# Side chain by side chain: a minibinder for an AraC/XylS-type protein

The target was an HTH araC/xylS-type domain-containing protein from Hyphomicrobiales, possibly just one domain of it: MTTLERPSARGPGESRPDPINGSTAAERLLRAGGLSPARERLATAALADGDASVADVAALCGLSRSYFIRAFHATTGQTPHRWARERRLRRARDLVADTSEPIAAIAASCGFADQSHFTRAFRARWGESPANYRRRSAEQRPAASCGGRRRCA

The starting design was a 71-residue minibinder: NNHGKSPKERIAFMKSLLKILIEPEPDPEGFKKLYKEVVKAEKNPDFTPEEVEALKKELSELLDELDKRNQ

In silico complex, binder last:
């Protein structure tokens, strides 16, 4: 081990006493749950598209990959990969229920490599295929389905 | 599409996109567009690695500035 490494067992590695002389950028990241608000907005936008690797997103934020992963977990409670997949699956689920778009088109617009990967991930998360979920959702939304019932926020 | 522009003109275009982020309430689609433009520059052989790194540094500096405003 070198003196340049931090113990990872204690979280992000900012283990100082109370800040006495104000905040550094690193301290702001720790106070905001590890990522600054601007970096969180950039990272979540990039990860939700599915086109960027975690290393790419970290570089865009001006952070090392390992620091970014720890800071993102501190902010969101999840690793970037898990967070991004969950976010894309939830967006895709809303589109499956709220639109008539082909399942393959929804998979593509939500950043999945192909429909087979999307269907497998969707089934693993919610126990049924996207097509079956769509059919079941249509049966539960008689007249009101014209306006759509988005639970977005 | 930036194909017909010199590398310096493409960096200037990217810098103008980055200035959108310093608005008091940057559009969430603005972050997405900015990210996609930086990724395109990384993969574009007309950009040198130095130009791409400069762009990433400017983005990081803008993120720091936005965070200071929200202090």
């Amino acid at each position: 081990m070198t003196t340049l490494e931090r113990p990872s067992a204690r979280g992000p590695g900012e283990s100082r006493p109370d800040p006495i002389n104000g905040s550094t950028a690193a301290e702001r990241l720790l106070r905001a749950g590890g990522l600054s608000p601007a970096r969180e907005r950039l990272a979540t936008a990039a990860l939700a598209d599915g086109d960027a690797s975690v290393a790419d997103v970290a570089a865009l934020c001006g952070l090392s990959r390992s620091y970014f992963i720890r800071a993102f977990h501190a902010t969101t409670g999840q690793t970037p990969h898990r967070w991004a997949r969950e976010r894309r699956l939830r967006r895709a689920r809303d589109l499956v229920a709220d639109t008539s778009e082909p399942i393959a088109a929804i998979a593509a617009s939500c950043g999945f490599a192909d429909q087979s990967h999307f269907t497998r991930a969707f089934r693993a998360r919610w126990g049924e295929s996207p097509a079956n979920y769509r059919r079941r959702s249509a049966e539960q939304r008689p007249a009101a389905s014209c306006g759509g019932r988005r639970r977005c926020a | 599409n930036n194909h017909g522009k010199s590398p310096k003109e493409r960096i200037a275009f990217m810098k103008s996109l980055l200035k959108i982020l310093i608005e008091p309430e940057p559009d969430p689609e603005g972050f997405k567009k900015l990210y996609k433009e930086v990724v395109k520059a990384e993969k574009n052989p007309d950009f040198t690695p130095e130009e791409v790194e400069a762009l990433k540094k400017e983005l990081s500096e803008l993120l720091d500035e936005l965070d200071k405003r929200n202090q």

Let's get to know the site. It centred on a helical stretch of the target carrying A38, R39, R41, L42, A45, A46 and D49, and another carrying D56, V57, A59, L60 and C61, with S36, A52, S53 and G62 in loops. All structures and outcomes here came from computational prediction, so real binding may differ.

The starting design had no reliable pose on the target. Each variant made one substitution in the parent, meaning the best design up to that point, and was compared with it.

## 1. E to K at position 42

We began with E to K at position 42, in the binder's second helix, and predicted binding became stronger. A pose emerged in which the lysine formed a salt bridge with target D56. Opposite charges may have helped this unsettled design find its place, although seeing a contact does not prove it necessary. This variant became the parent.

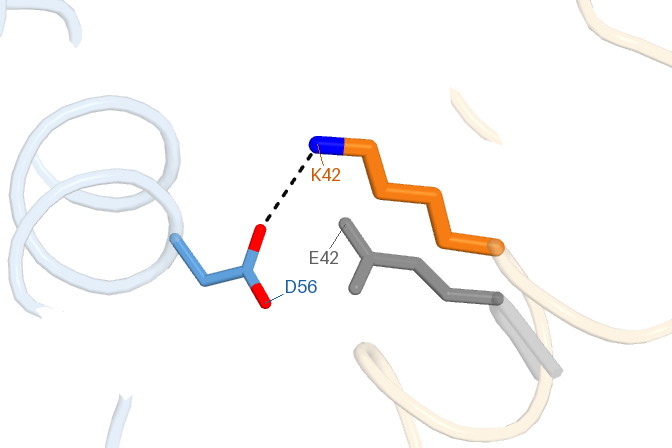
E to K at position 42 beside target D56, with the old side chain in gray, the new one in orange and target residues in blue. Here and below, any dashes link polar atoms that lie close in one sampled model; the text goes by what most predictions agree on, which may be fewer bonds.

## 2. L to V at position 59

In the third helix, L to V at position 59 made predicted binding much stronger. Both residues rested against target L60, and with valine in place, binder K56 reached that leucine too. Perhaps the shorter side chain let the helix sit more comfortably, but the contacts hardly explain so large a gain. Valine was carried forward.

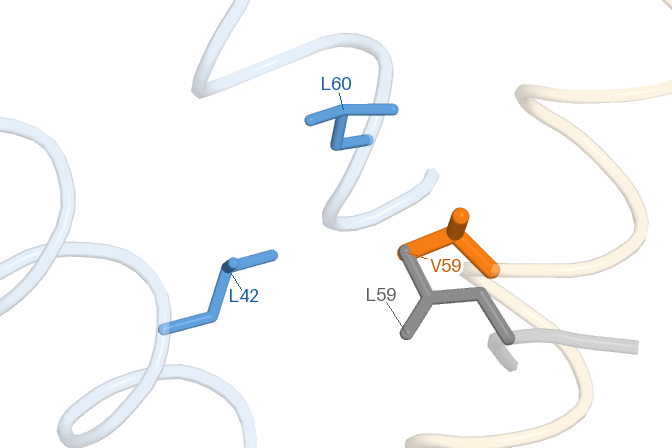
L to V at position 59, with target L42 and L60.

## 3. D to R at position 67

Predicted binding was far weaker with D to R at position 67, late in the third helix. Look at what the aspartate had been doing: it hydrogen-bonded to target S36 and the backbone of A38, lay against A38, and formed a salt bridge with R39. Arginine left no dependable pose, probably because a long, positive side chain could neither accept those hydrogen bonds nor pair with another arginine. The parent stayed.

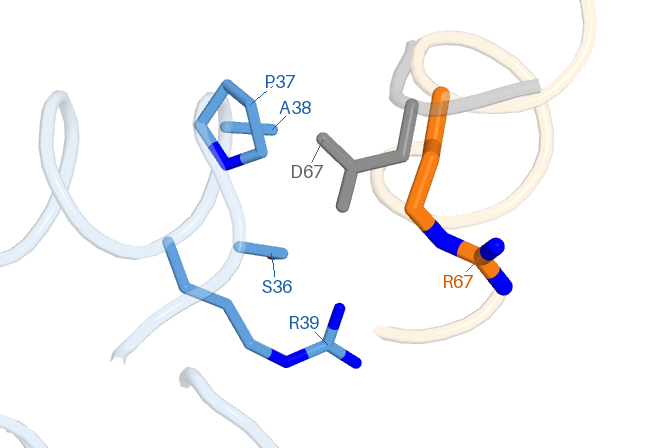
D to R at position 67, laid onto the parent's pose, with target S36, P37, A38 and R39.

## 4. V to F at position 59

With V to F at position 59, predicted binding weakened sharply. Valine had nestled against target L60, whereas the phenylalanine variant could not be placed with confidence. Valine had now outperformed both of the larger hydrophobic residues, which suggested that room was limited here. It was retained.

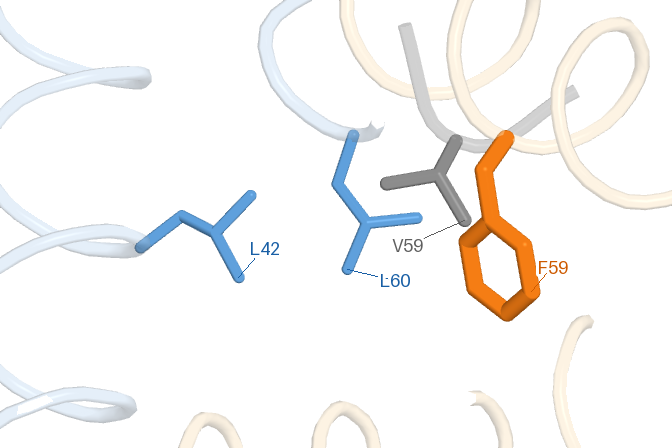
V to F at position 59, laid onto the parent's pose, with target L42 and L60.

## 5. D to N at position 64

D to N at position 64, also in the third helix, left predicted binding about the same. The aspartate's salt bridge with target R39 became a hydrogen bond. Asparagine has nearly the same shape without the charge, so a neutral partner of the right length was apparently enough. The parent kept its aspartate.

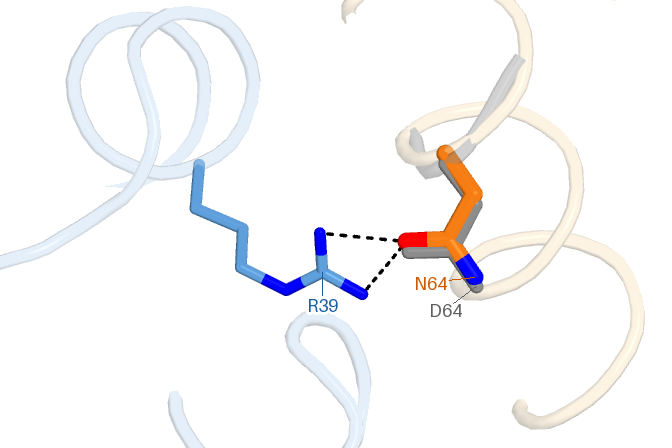
D to N at position 64, with target R39.

## 6. Y to N at position 35

Back in the second helix, Y to N at position 35 gave much weaker predicted binding. The tyrosine had touched target A46, A52, D56, V57 and L60 while hydrogen-bonding to the backbone of S53. Asparagine reached only A46. It was presumably too small and polar to fill this largely hydrophobic pocket, and the substitution was dropped.

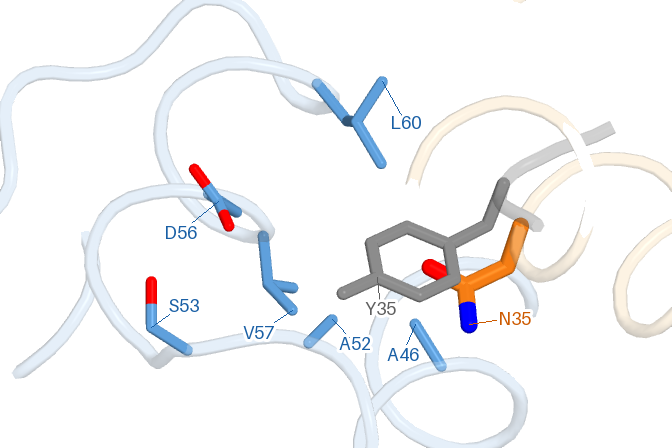
Y to N at position 35, with target A46, A52, S53, D56, V57 and L60.

## 7. D to F at position 64

When we came to D to F at position 64, predicted binding turned far weaker. Where aspartate had paired with target R39, there was now no trustworthy pose. A bulky ring cannot offer the short polar contact that aspartate and asparagine made, which may explain the loss. The parent was unchanged.

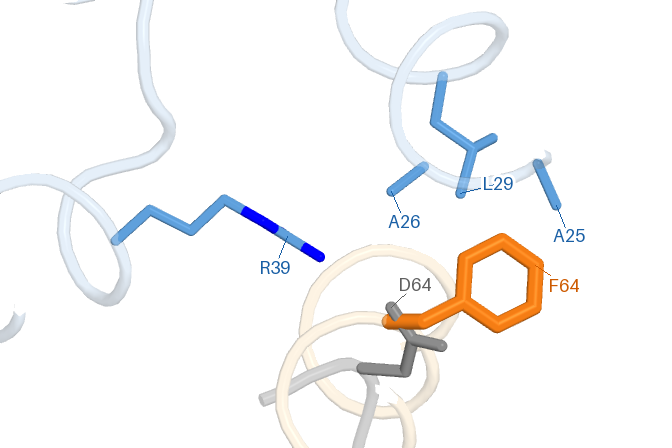
D to F at position 64, with target A25, A26, L29 and R39.

## 8. F to L at position 31

Predicted binding held roughly steady after F to L at position 31, in the second helix. Leucine kept the phenylalanine's contacts with target R41 and L42 and added A45. Elsewhere, binder V39 met target D56, while binder K56 lost touch with target L60. Hydrophobic bulk seemed to serve here with or without a ring. Phenylalanine stayed in the parent.

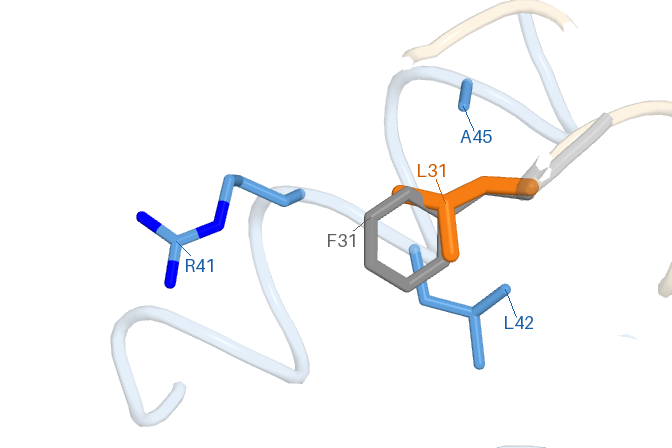
F to L at position 31, with target R41, L42 and A45.

## 9. D to E at position 64

D to E at position 64 left predicted binding much weaker. The parent's salt bridge to target R39 gave way to an uncertain pose, even though glutamate has the same charge and is just one carbon longer. Set that beside the asparagine result, and length appeared to matter more than charge. Aspartate remained.

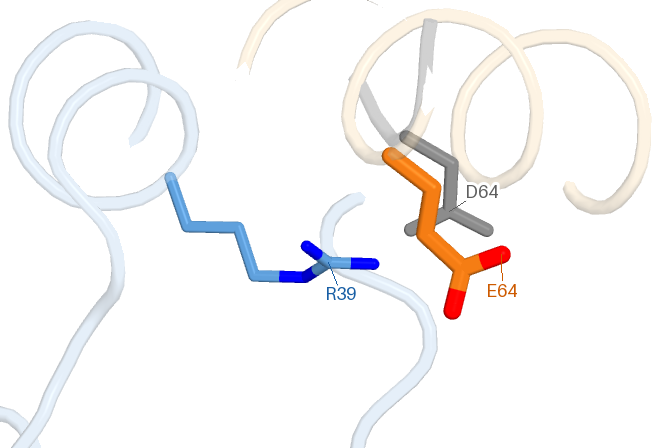
D to E at position 64, with target R39.

## 10. P to Y at position 28

At the start of the second helix, P to Y at position 28 greatly weakened predicted binding. Proline had only grazed target A45, yet the tyrosine variant had no reliable pose. That faint contact does not explain the result. Proline may have helped shape the helix's opening turn, or tyrosine may have been too large. The variant was set aside.

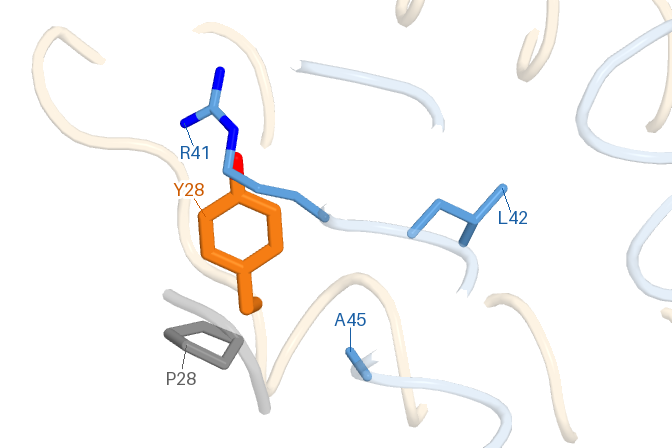
P to Y at position 28, laid onto the parent's pose, with target R41, L42 and A45.

## 11. L to A at position 63

Far weaker predicted binding followed L to A at position 63, in the third helix. Leucine had been seated against target A38, R39 and L42, and with alanine the pose became uncertain. Trimming the side chain to a methyl group likely removed a hydrophobic anchor. Leucine was kept.

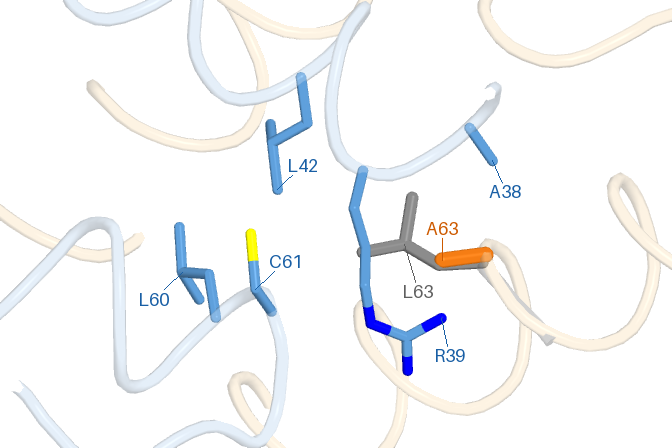
L to A at position 63, laid onto the parent's pose, with target A38, R39, L42, L60 and C61.

## 12. K to E at position 42

K to E at position 42 undid the first substitution, and predicted binding was essentially unchanged. The salt bridge disappeared, leaving a negative charge near target D56. Why so little effect? Perhaps, with valine at binder position 59, the interface no longer depended on this pairing. The parent retained lysine.

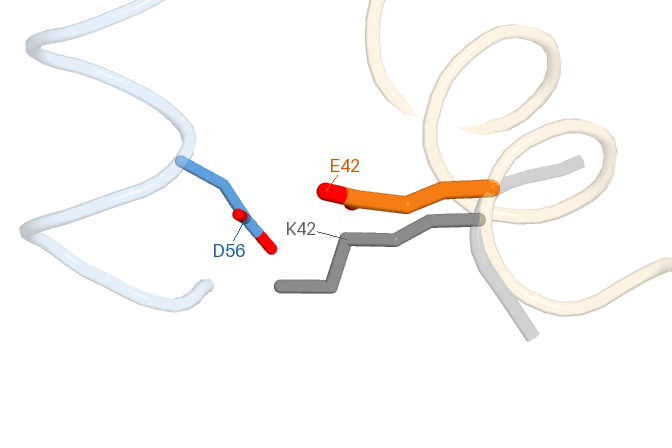
K to E at position 42, with target D56.

## 13. Y to I at position 35

For Y to I at position 35, predicted binding came out much weaker. Isoleucine touched target L42, A46 and L60, but gave up the tyrosine's contacts with A52, D56 and V57 and its hydrogen bond to S53. Being hydrophobic was apparently not enough without that reach and polar tip. Tyrosine stayed.

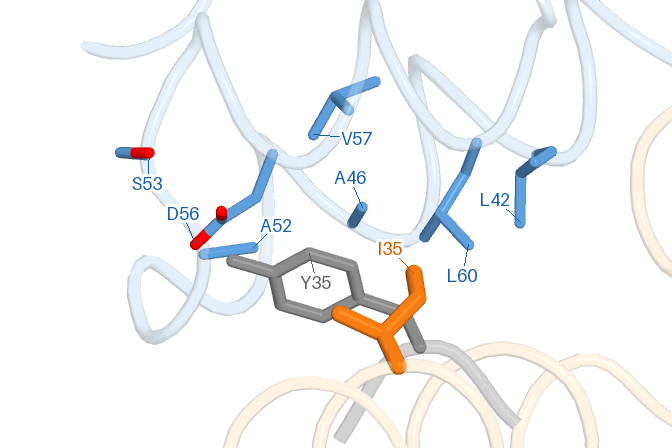
Y to I at position 35, with target L42, A46, A52, S53, D56, V57 and L60.

## 14. Y to W at position 35

Y to W at position 35 made predicted binding far weaker. Tryptophan preserved the packing against target A46, A52, V57 and L60 and added D49, but lost D56 and the hydrogen bond to the S53 backbone. Every replacement had lost that bond, suggesting that the pocket needed tyrosine's hydroxyl along with its shape. The parent stood.

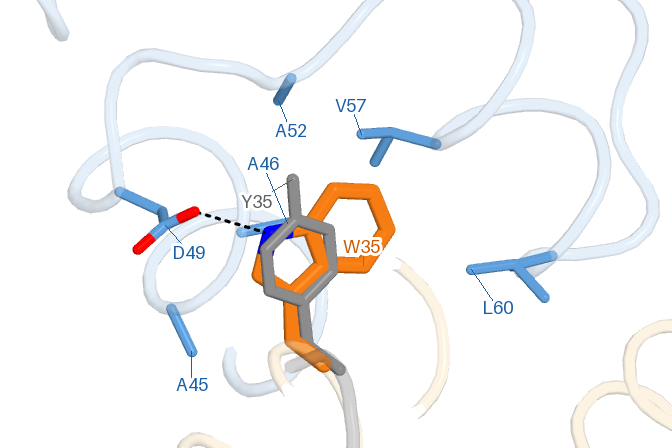
Y to W at position 35, with the parent laid onto the variant's pose and target A45, A46, D49, A52, V57 and L60 drawn.

## 15. K to L at position 32

Predicted binding grew stronger with K to L at position 32, in the second helix. Lysine had merely brushed target A45 and D49, whereas leucine packed against D49. You might expect lysine to suit an aspartate, but it had formed no salt bridge there, and a compact side chain probably fitted the surface better. This variant became the parent.

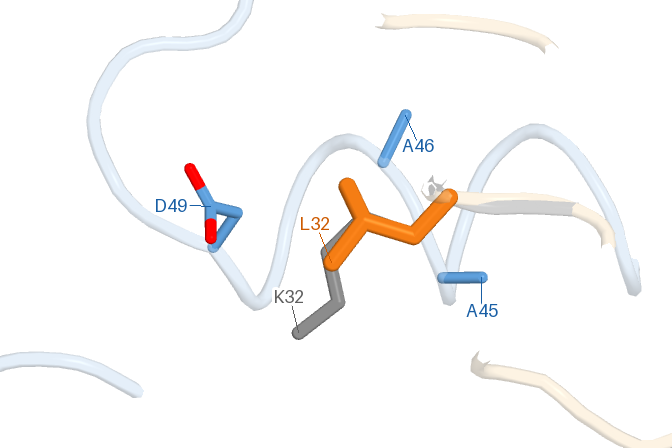
K to L at position 32, with the parent laid onto the variant's pose and target A45, A46 and D49 drawn.

## 16. S to Q at position 60

S to Q at position 60, in the third helix, made little difference to predicted binding. Serine had hydrogen-bonded through its backbone to target R39. Glutamine instead bonded to the backbone of target A59 and touched G62, while binder L63 lost contact with target C61. Gains and losses seemed to cancel, and serine was kept.

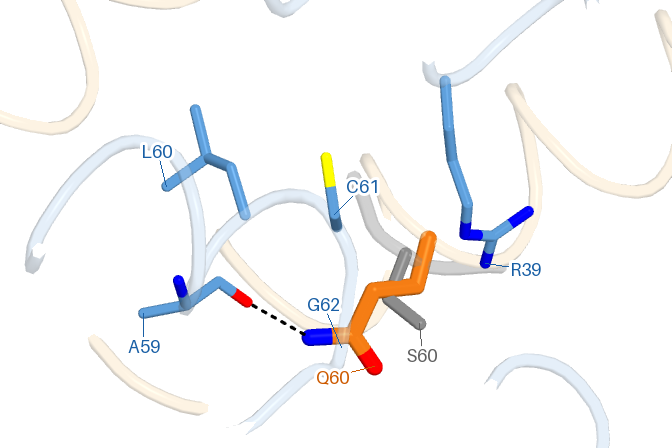
S to Q at position 60, with target R39, A59, L60, C61 and G62.

## The design and its lessons

The best design was variant 15, combining E to K at position 42, L to V at position 59 and K to L at position 32: NNHGKSPKERIAFMKSLLKILIEPEPDPEGFLKLYKEVVKAKKNPDFTPEEVEALKKEVSELLDELDKRNQ

Its interface was confidently modelled, and its predicted binding was far stronger than the starting design's.

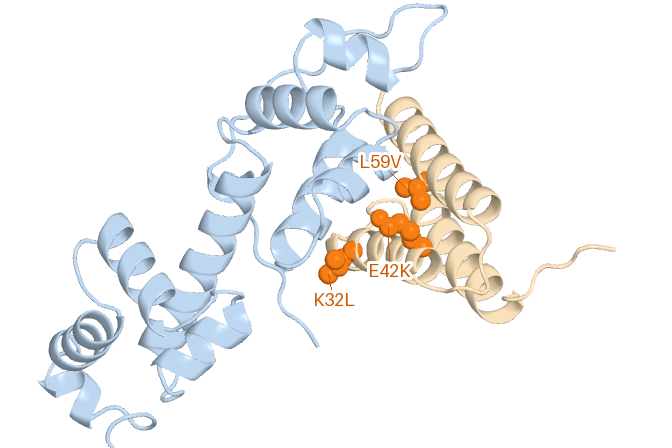
The whole final complex, with the target in pale blue, the binder in pale orange and side chains that differ from the start as orange spheres.

So what did this target want? On the binder's second helix, the predictions favored tyrosine at position 35, filling the pocket and bonding to the backbone of target S53, and leucine over lysine at 32. Position 31 accepted either phenylalanine or leucine. Binder K42 and K36 paired with target D56 and D49 respectively, though the first pairing became dispensable and the second was never tested.

On the third helix, the predictions favored a compact valine at 59 against target L60, and leucine at 63 against target A38, R39 and L42. Target R39 was well served by aspartate at binder position 67 and a short polar residue, aspartate or asparagine, at 64. Position 60 tolerated serine or glutamine.

They argued against replacing binder Y35, shrinking L63, putting arginine at 67 or tyrosine at 28, and adding bulk at 59 or 64, where even a chemically similar residue could be a poor fit.